Recognition of an acidic loop on MT3158 by an antibody Fv

A lone isoleucine, with an aspartate on either side, marks this site on MT3158, an uncharacterized protein of Mycobacterium tuberculosis. With a nearby proline, it forms a small nonpolar patch in an acidic loop bordered by arginines.

Target sequence: MVRETRVRVARVYEDIDPDDGQRVLVDRIWPHGIRKDDQRVGIWCKDVAPSKELREWYHHQPERFDEFASRYQEELHDSAALAELRKLTGRSVVTPVTATRHVARSHAAVLAQLLNGR

Starting Fv: VH: QVQLVQSGAEVKKPGASVKVSCKASGYDFLDSAIHWVRQAPGQGLEWMGYINPGQLRTKYAQNFQDRVTMTRDTSISTAYMELSRLRSDDTAVYYCARSHPGTIFHDLAYWGQGTTVTVSS VL: DIVMSQSPSSLSASVGDRVTITCKSSQSVYFSNHKINLLAWYQQKPGKSPKLLIYWASNRASGVPDRFSGSGSGTDFTLTISSLQPEDFATYYCQQALYYYTFGQGTKLEIK

This is the structural model for those sequences.
């Protein structure tokens, strides 16, 4: 029996798949080239994004991803924004979306793992 | 200018496999799914599945689930569809297609030229 | 899976006629999260790849003549060609994208 994944991840620029359920933009900054009425965004949950300090330290260096994930999880401790995201996963499939090109080593991927692990 | 260019025609025997390629250009290959649609002679369009090359996520139509594998090679912006255990009724034109990059639609706006696969004894 | 049924299977019409083709889905193709119907129409001429005409039930794709229009919602959809031209001889397909991607069986339009 294959376990069904409840939280998926995607780039914000990807086509909307109805299987995405509720798309949630998890970047602090609005993506370049996305108009305000673009339906690919869904809900904007900017407050779940990593701090500027952590993002700049990480600078998408792949060798730093494990430490980034650990420090990001520490930032999310008692996060009201994360709590709202968890509530959404109880009602539907949720897809965090990000403008980051390397989604697998992004904060959106860390969020997806956290939400699936609960 | 978006282009999808497919590999050439193939003739196969029943029981074999076929692998059709679809080379994409004119857009960021990782941003859009590549769909595969076939059309048997004199018949309608039949959706086979898609691959999301950025997340390497696939979804297959139920009647192809056990026989189809969709892959990609990001270094050459190319998607592949492999159909195994071929039967004579798999004879068709196989198309790759993708959605419009500047819109938020699951519509198939760009199509490859088609690849004829003939399965005969 | 969502089954798409087109009507009629074929028809003949004259240049200048108004033509309607219907498409019925076995369940709603309305994506309520974004308030759109995930329904498209395609034109295919013999020996050619399909061409997108209409997306989201009623939006004309770029370069598609004004005589083509789409309407409907939920389960019932219509493609209309308001004044048939000789180049409109083709087979027309509807397609839903809400759950999997399924095509209607096609409507062959012959021009007398």
């Amino acid at each position: 029996m294959v376990r069904e994944t409840r939280v998926r991840v995607a780039r914000v620029y990807e086509d909307i798949d109805p299987d995405d359920g509720q798309r949630v933009l998890v970047d602090r900054i609005w993506p370049h080239g996305i108009r305000k009425d673009d339906q690919r965004v869904g809900i904007w949950c900017k407050d779940v994004a990593p701090s500027k300090e952590l993002r700049e330290w990480y600078h998408h260096q792949p060798e730093r991803f494990d430490e980034f994930a650990s420090r990001y999880q520490e930032e999310l401790h008692d996060s009201a924004a994360l709590a709202e995201l968890r509530k959404l996963t109880g009602r539907s499939v949720v897809t965090p979306v990000t403008a980051t090109r390397h989604v697998a080593r992004s904060h959106a991927a860390v969020l997806a793992q956290l939400l699936n692990g609960r | 200018q978006v282009q999808l260019v497919q590999s050439g025609a193939e003739v196969k025997k029943p029981g074999a496999s076929v692998k059709v390629s679809c080379k994409a250009s004119g857009y960021d290959f990782l941003d859009s799914a590549i769909h595969w649609v076939r059309q048997a002679p004199g018949q309608g369009l039949e959706w086979m599945g898609y691959i999301n090359p950025g997340q390497l996520r696939t979804k297959y139509a139920q009647n192809f689930q056990d026989r189809v594998t969709m892959t990609r090679d990001t270094s050459i912006s190319t998607a592949y569809m492999e159909l195994s255990r071929l039967r004579s009724d798999d004879t068709a034109v196989y198309y790759c297609a993708r959605s419009h990059p500047g819109t938020i639609f699951h519509d198939l706006a760009y199509w490859g030229q088609g690849t004829t696969v003939t399965v005969s004894s | 899976d969502i089954v798409m049924s087109q009507s009629p299977s074929s028809l003949s019409a004259s240049v200048g006629d108004r033509v309607t083709i219907t498409c019925k889905s076995s369940q709603s193709v309305y994506f309520s999260n974004h308030k759109i119907n995930l329904l498209a129409w395609y034109q295919q001429k013999p020996g050619k790849s399909p061409k997108l005409l209409i997306y989201w039930a009623s939006n004309r794709a770029s370069g598609v003549p004004d005589r083509f229009s789409g309407s409907g919602s939920g389960t019932d959809f219509t493609l209309t060609i308001s004044s048939l031209q000789p180049e409109d001889f083709a087979t027309y397909y509807c397609q839903q994208a809400l759950y999997y991607y399924t095509f209607g069986q096609g409507t062959k339009l012959e021009i007398k």

The structures and binding effects here are all model predictions, and experiments might show something different. Binder residues carry H: or L: for the heavy or light chain, target residues have no prefix, and numbering is sequential along each chain.

In the starting complex, CDR-H1 sets aspartates against Arg11 and Arg101, while CDR-H2 meets Glu14, Asp17 and Asp19. CDR-H3 lies over Ile16, and the light chain reaches Pro18, Gly21 and Gln39. Each variant is built on and compared with the working design, the best one so far.

1. H:Gln55→Tyr/L:His34→Trp gives a poorer predicted binder. The glutamine hydrogen-bonds to Glu14 and rests against Val103, while the histidine fits against Ile16 and hydrogen-bonds to Gln39. Larger rings may crowd these places, but the variant has no reliable structure to show which edit is responsible.

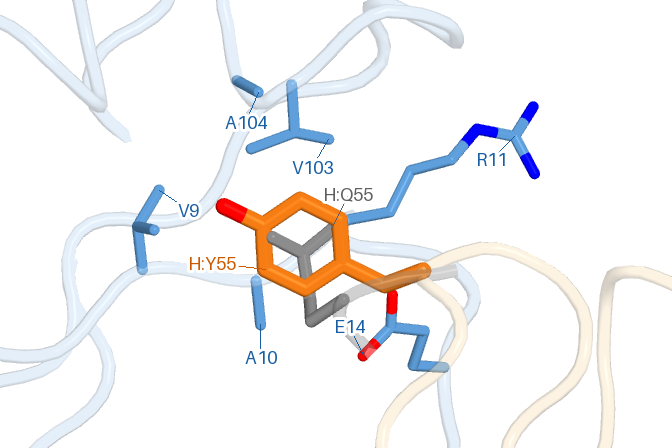
H:Gln55→Tyr is shown near Glu14 and Val103, with the old side chain gray, the new one orange and target residues blue. In every panel, a dashed line is a polar contact in that particular model; the discussion ignores those that don't recur across predictions.

2. With H:Asp28→Glu/L:Asn33→His, predicted affinity holds about level, and the starting design stays. The longer acid keeps the salt bridge to Arg101. The histidine trades a hydrogen bond to the Gly21 backbone for packing against Gly21 and Gln22, and CDR-H3 both gains and loses contacts.

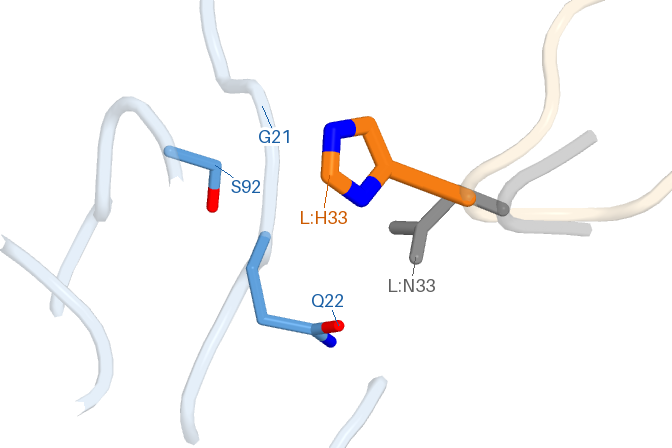
L:Asn33→His is shown with Gly21 and Gln22.

3. L:Ile36→Gln probably lowers predicted affinity. This CDR-L1 isoleucine only grazes Gln39, and the variant cannot be placed with confidence, so the contacts do not explain the result.

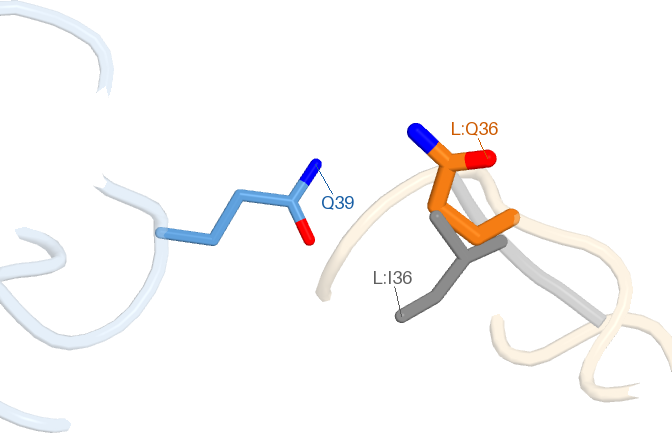
L:Ile36→Gln appears beside Gln39.

4. H:Asp31→Tyr/H:Lys59→Tyr is expected to hurt greatly. H:Asp31 pairs with Arg11 and lies against Tyr13, while H:Lys59 pairs with Asp19. Neutral tyrosines can form neither salt bridge, a plausible cause, although no dependable structure emerges and the two effects cannot be separated.

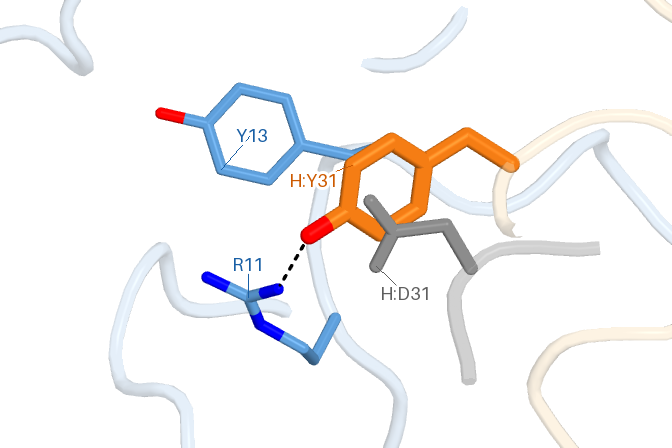
H:Asp31→Tyr is drawn with Arg11 and Tyr13.

5. After H:His106→Lys/L:His34→Tyr, predicted affinity falls steeply. H:His106 lies along the target from Asp15 to Pro18 and hydrogen-bonds to the Ile16 backbone. Lysine suits the loop's charge but may not reproduce the ring's fit, and tyrosine may be too large beside Gln39. Both ideas are inferences, since the new binding geometry is uncertain.

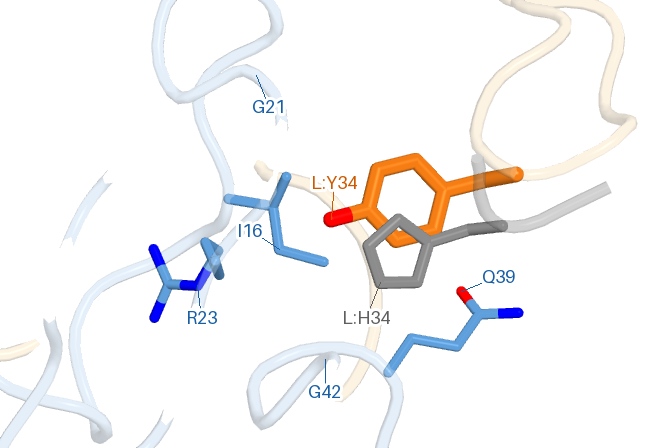
L:His34→Tyr is shown among Ile16, Gly21 and Gln39.

6. H:Thr103→Ser/L:His34→Asn is a better predicted binder and becomes the working design. The asparagine gives up histidine's contact with Ile16 but still hydrogen-bonds to Gln39, a natural partner for a small amide. The serine, like the threonine, only skims the target. Nearby, H:Ile104 gains a backbone-to-backbone hydrogen bond with Ile16, and H:Phe105 settles against the same residue, suggesting that the smaller side chains let CDR-H3 seat better.

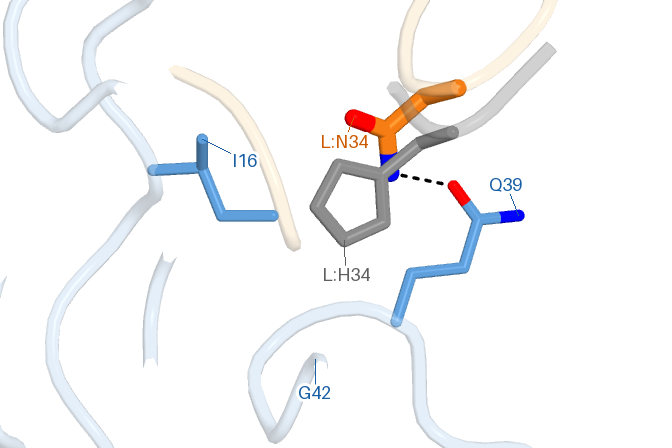
L:His34→Asn is shown with Ile16, Gln39 and Gly42.

7. L:Asn34→His/L:Tyr101→Met scores below the new working design. The restored histidine regains Ile16 and still bonds to Gln39. In CDR-L3, methionine loses the tyrosine's hydrogen bond to Asp17 and finds no lasting contact of its own. Either edit could account for the decline.

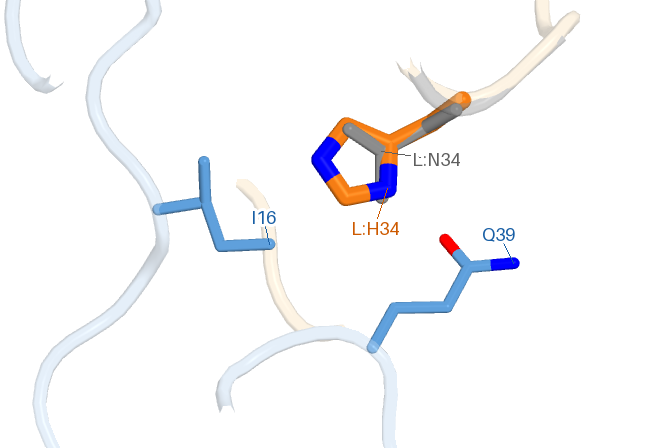
L:Asn34→His appears with Ile16 and Gln39.

8. H:Asp28→Gln/L:Tyr101→Arg lowers predicted affinity. The neutral glutamine loses the salt bridge to Arg101, and the neighboring bridge from H:Asp31 to Arg11 also disappears. Arginine might seem a good partner for Asp17, yet it hardly reaches the acid that tyrosine bonded to. Opposite charges need suitable geometry to pair.

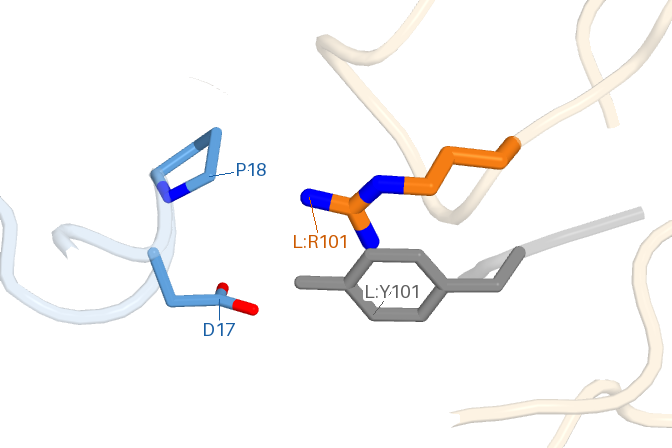
L:Tyr101→Arg is drawn with Asp17 and Pro18.

9. With H:Gln55→Ser/L:Ala97→Ile, predicted affinity rises sharply, and both edits are carried forward. Serine keeps the contact with Ala10 and the hydrogen bond to Glu14, and its backbone now bonds to Glu14 too. Isoleucine, like alanine, merely brushes Pro18. New packing appears between H:Leu30 and Arg11, H:Asn52 and Glu14, and L:Tyr99 and Asp19. A shorter polar side chain may let CDR-H2 approach more closely, though neither edit is tested alone.

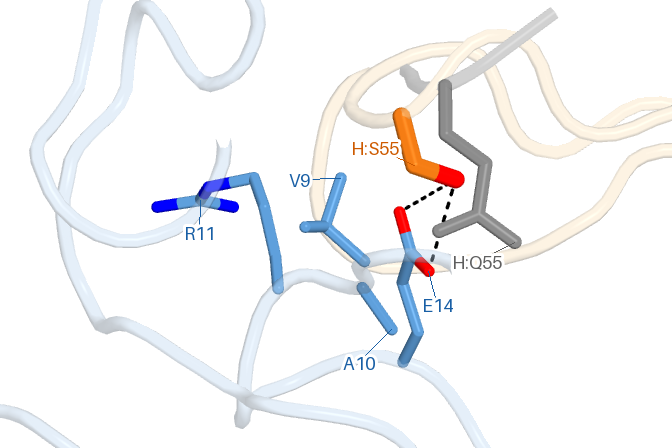
H:Gln55→Ser is shown near Ala10, Arg11 and Glu14.

10. H:Arg57→Ile/H:Phe105→Tyr makes little predicted difference and is set aside. The arginine forms salt bridges with Asp17 and Asp20 but sits near the like charge of Arg8. Isoleucine instead packs against Arg8 and Ala10, so lost attraction may be offset by new packing and less repulsion. Either aromatic ring at H:105 contacts Ile16.

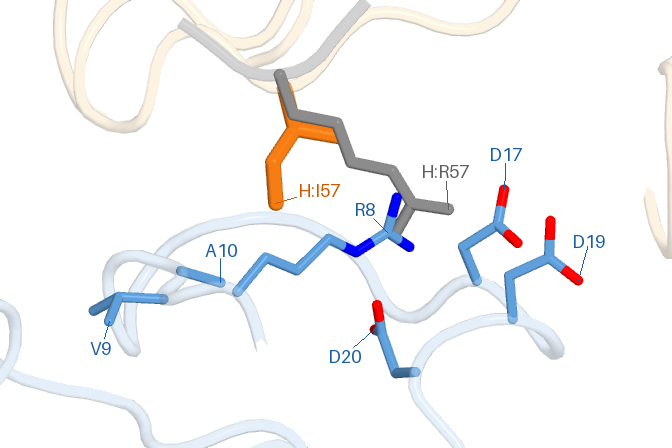
H:Arg57→Ile appears with Arg8, Ala10, Asp17 and Asp20.

11. H:Asp31→Glu/H:Lys59→Trp yields a far poorer predicted binder. Tryptophan removes a charge that now bridges both Asp17 and Asp19. Glutamate keeps the charge facing Arg11, but its extra length may spoil the fit. The modelled complex is too uncertain to distinguish these explanations.

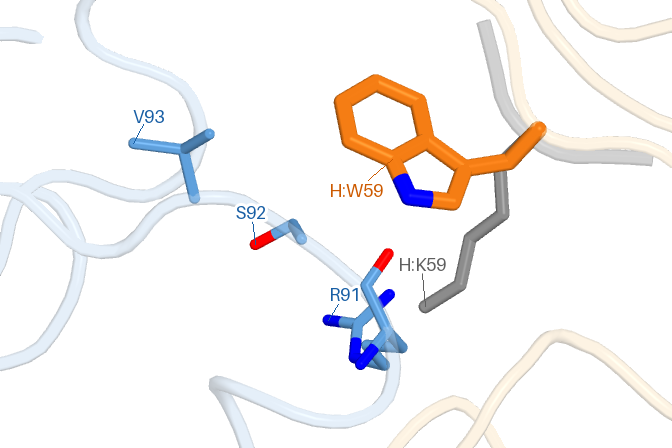
H:Lys59→Trp is shown with Arg91, Ser92 and Val93, the old binder superimposed on the new pose.

12. L:Asn33→Lys is expected to help slightly and joins the working design. By this stage the asparagine makes only glancing contact with Gly21. Lysine hydrogen-bonds to that residue's backbone, presumably because its longer side chain spans the gap.

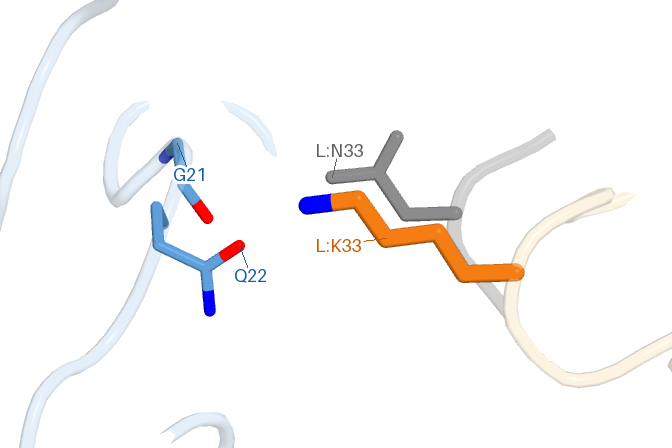
L:Asn33→Lys is drawn beside Gly21 and Gln22.

13. L:Tyr101→Phe leaves predicted affinity essentially unchanged, and the tyrosine stays. Removing the hydroxyl removes the hydrogen bond to Asp17, which therefore seems to contribute little. Such a bond can be worth about as much as the bonds to water that it replaces.

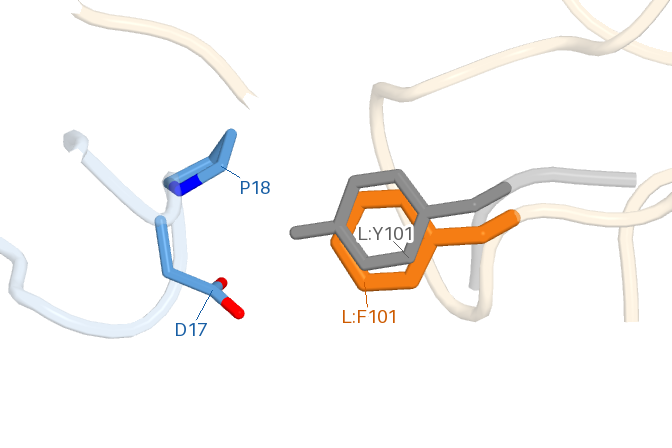
L:Tyr101→Phe is shown with Asp17 and Pro18.

14. L:Asn34→Leu is probably a poorer predicted binder. Leucine is similar in size and still touches Gln39, but its side chain cannot hydrogen-bond. This single edit tentatively supports a polar group at this position.

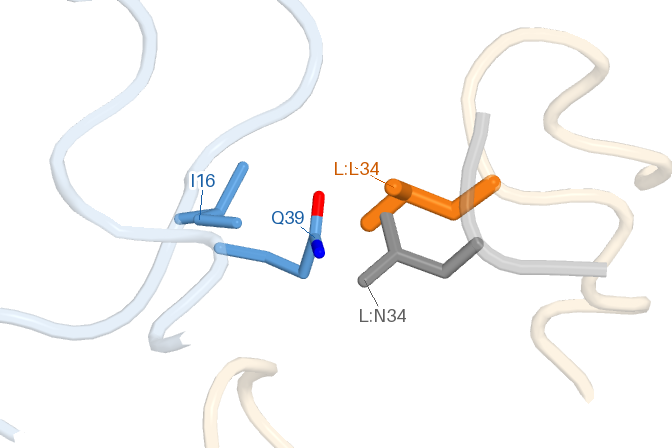
L:Asn34→Leu appears near Ile16 and Gln39.

15. H:Thr58→Ile/L:Tyr101→Phe scores about even with the working design and is not kept. The threonine has no lasting target contact, whereas the isoleucine's backbone bonds to Arg8. Phenylalanine again gives up the bond to Asp17, which now pairs with H:Arg57. Hydrogen bonds from H:Leu30 to Arg11 and from H:His106 to Ile16 also go, so gains and losses appear to cancel.

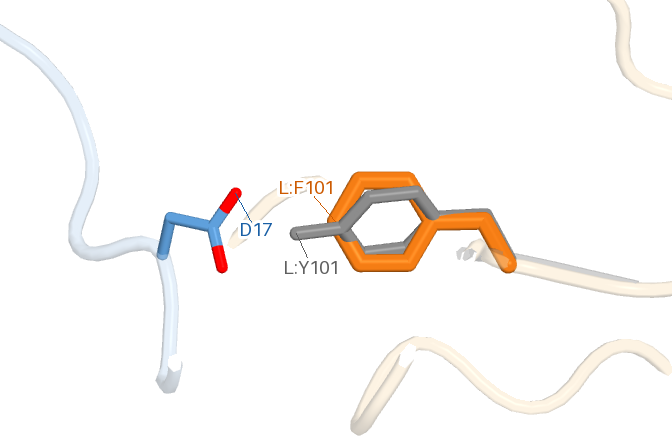
L:Tyr101→Phe is shown beside Asp17, with the old binder overlaid on the new pose.

16. For H:Arg57→Met/H:Ser99→Tyr, predicted affinity falls a long way, and no trustworthy structure results. In the working design, the arginine pairs with Glu14 and Asp20, and the serine hydrogen-bonds to Asp15. Because variant 10 tolerates losing the arginine, suspicion falls on the bulky tyrosine in CDR-H3, though methionine is not cleared.

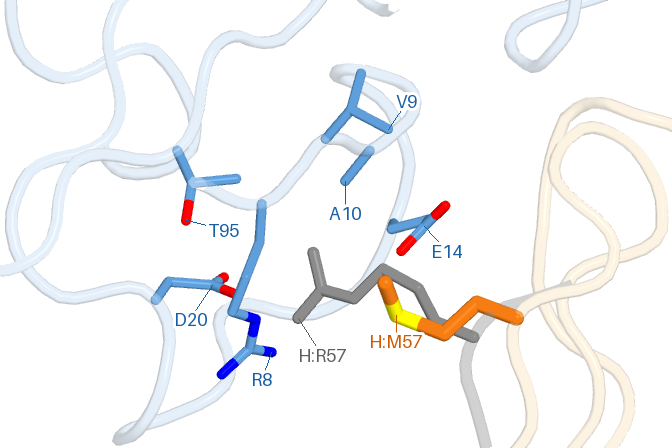
H:Arg57→Met is drawn with Arg8, Ala10, Glu14 and Asp20.

17. H:Tyr50→Leu/H:Ser103→Lys is expected neither to help nor to hurt, and the working design stands. Leucine loses the hydrogen bond to Asp17, while lysine remains at the fringe of Asp15 and Arg40. New hydrogen bonds from H:Phe105 and H:His106 to Asp15 may compensate for those lost at Ile16, Asp17 and Gln39.

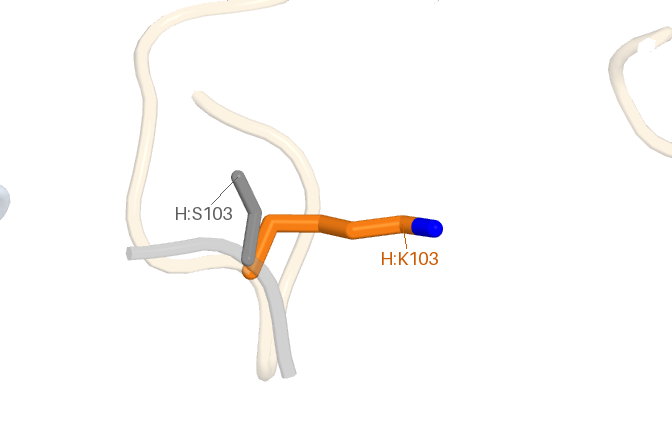
H:Ser103→Lys is shown with no target residue near enough to draw.

18. H:Asp31→Ile sharply reduces predicted affinity. Isoleucine forfeits the salt bridge to Arg11 and scarcely meets Tyr13, and the hydrogen bonds from H:Leu30 to Arg11 and from H:His106 to Ile16 vanish. H:Asp28 picks up Arg11, apparently without making good the loss. This edit isolates the importance of H:Asp31, in agreement with variants 4 and 11.

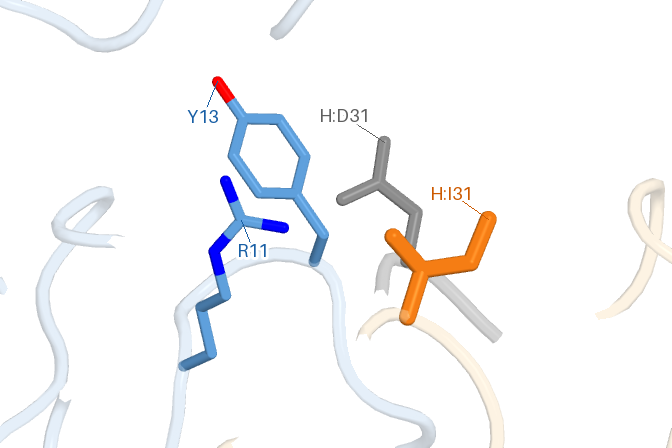
H:Asp31→Ile appears with Arg11 and Tyr13.

The best design overall is variant 12, a far better predicted binder than the start, with a confidently modelled interface. It carries H:Gln55→Ser/H:Thr103→Ser/L:Asn33→Lys/L:His34→Asn/L:Ala97→Ile.

Final Fv: VH: QVQLVQSGAEVKKPGASVKVSCKASGYDFLDSAIHWVRQAPGQGLEWMGYINPGSLRTKYAQNFQDRVTMTRDTSISTAYMELSRLRSDDTAVYYCARSHPGSIFHDLAYWGQGTTVTVSS VL: DIVMSQSPSSLSASVGDRVTITCKSSQSVYFSKNKINLLAWYQQKPGKSPKLLIYWASNRASGVPDRFSGSGSGTDFTLTISSLQPEDFATYYCQQILYYYTFGQGTKLEIK

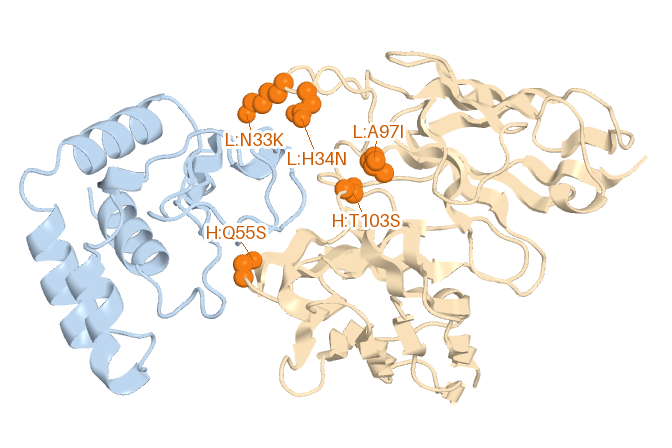
The whole final complex has the target in pale blue, the binder in pale orange and the side chains that differ from the start as orange spheres.

The predictions favor a binder that covers Ile16 and Pro18 and matches the charges around them. The clearest preference is for aspartate at H:31, against Arg11 and Tyr13. An acid at H:28 facing Arg101 and a lysine at H:59 facing Asp17 and Asp19 also appear useful, though that evidence comes from paired edits. At the center, H:Ile104 and an aromatic ring at H:105 cover Ile16, H:His106 bonds to its backbone, and L:Leu98 and L:Tyr99 cover Pro18.

Around this core, the favored designs use small hydrogen-bonding side chains: serine at H:55 for Glu14, serine at H:99 for Asp15 and asparagine at L:34 for Gln39. H:Ser103 and L:Ile97 accompany the gains despite little direct contact, and lysine at L:33 adds a slight benefit at Gly21. There is more latitude at H:50, H:57 and H:103, and L:101 can lose its hydroxyl, although both variants that remove its ring fare worse. The changes to avoid are replacing H:Asp31 and, less certainly, replacing H:Lys59 or H:His106, making L:34 nonpolar, or putting large aromatic rings at H:55, H:99 or L:34.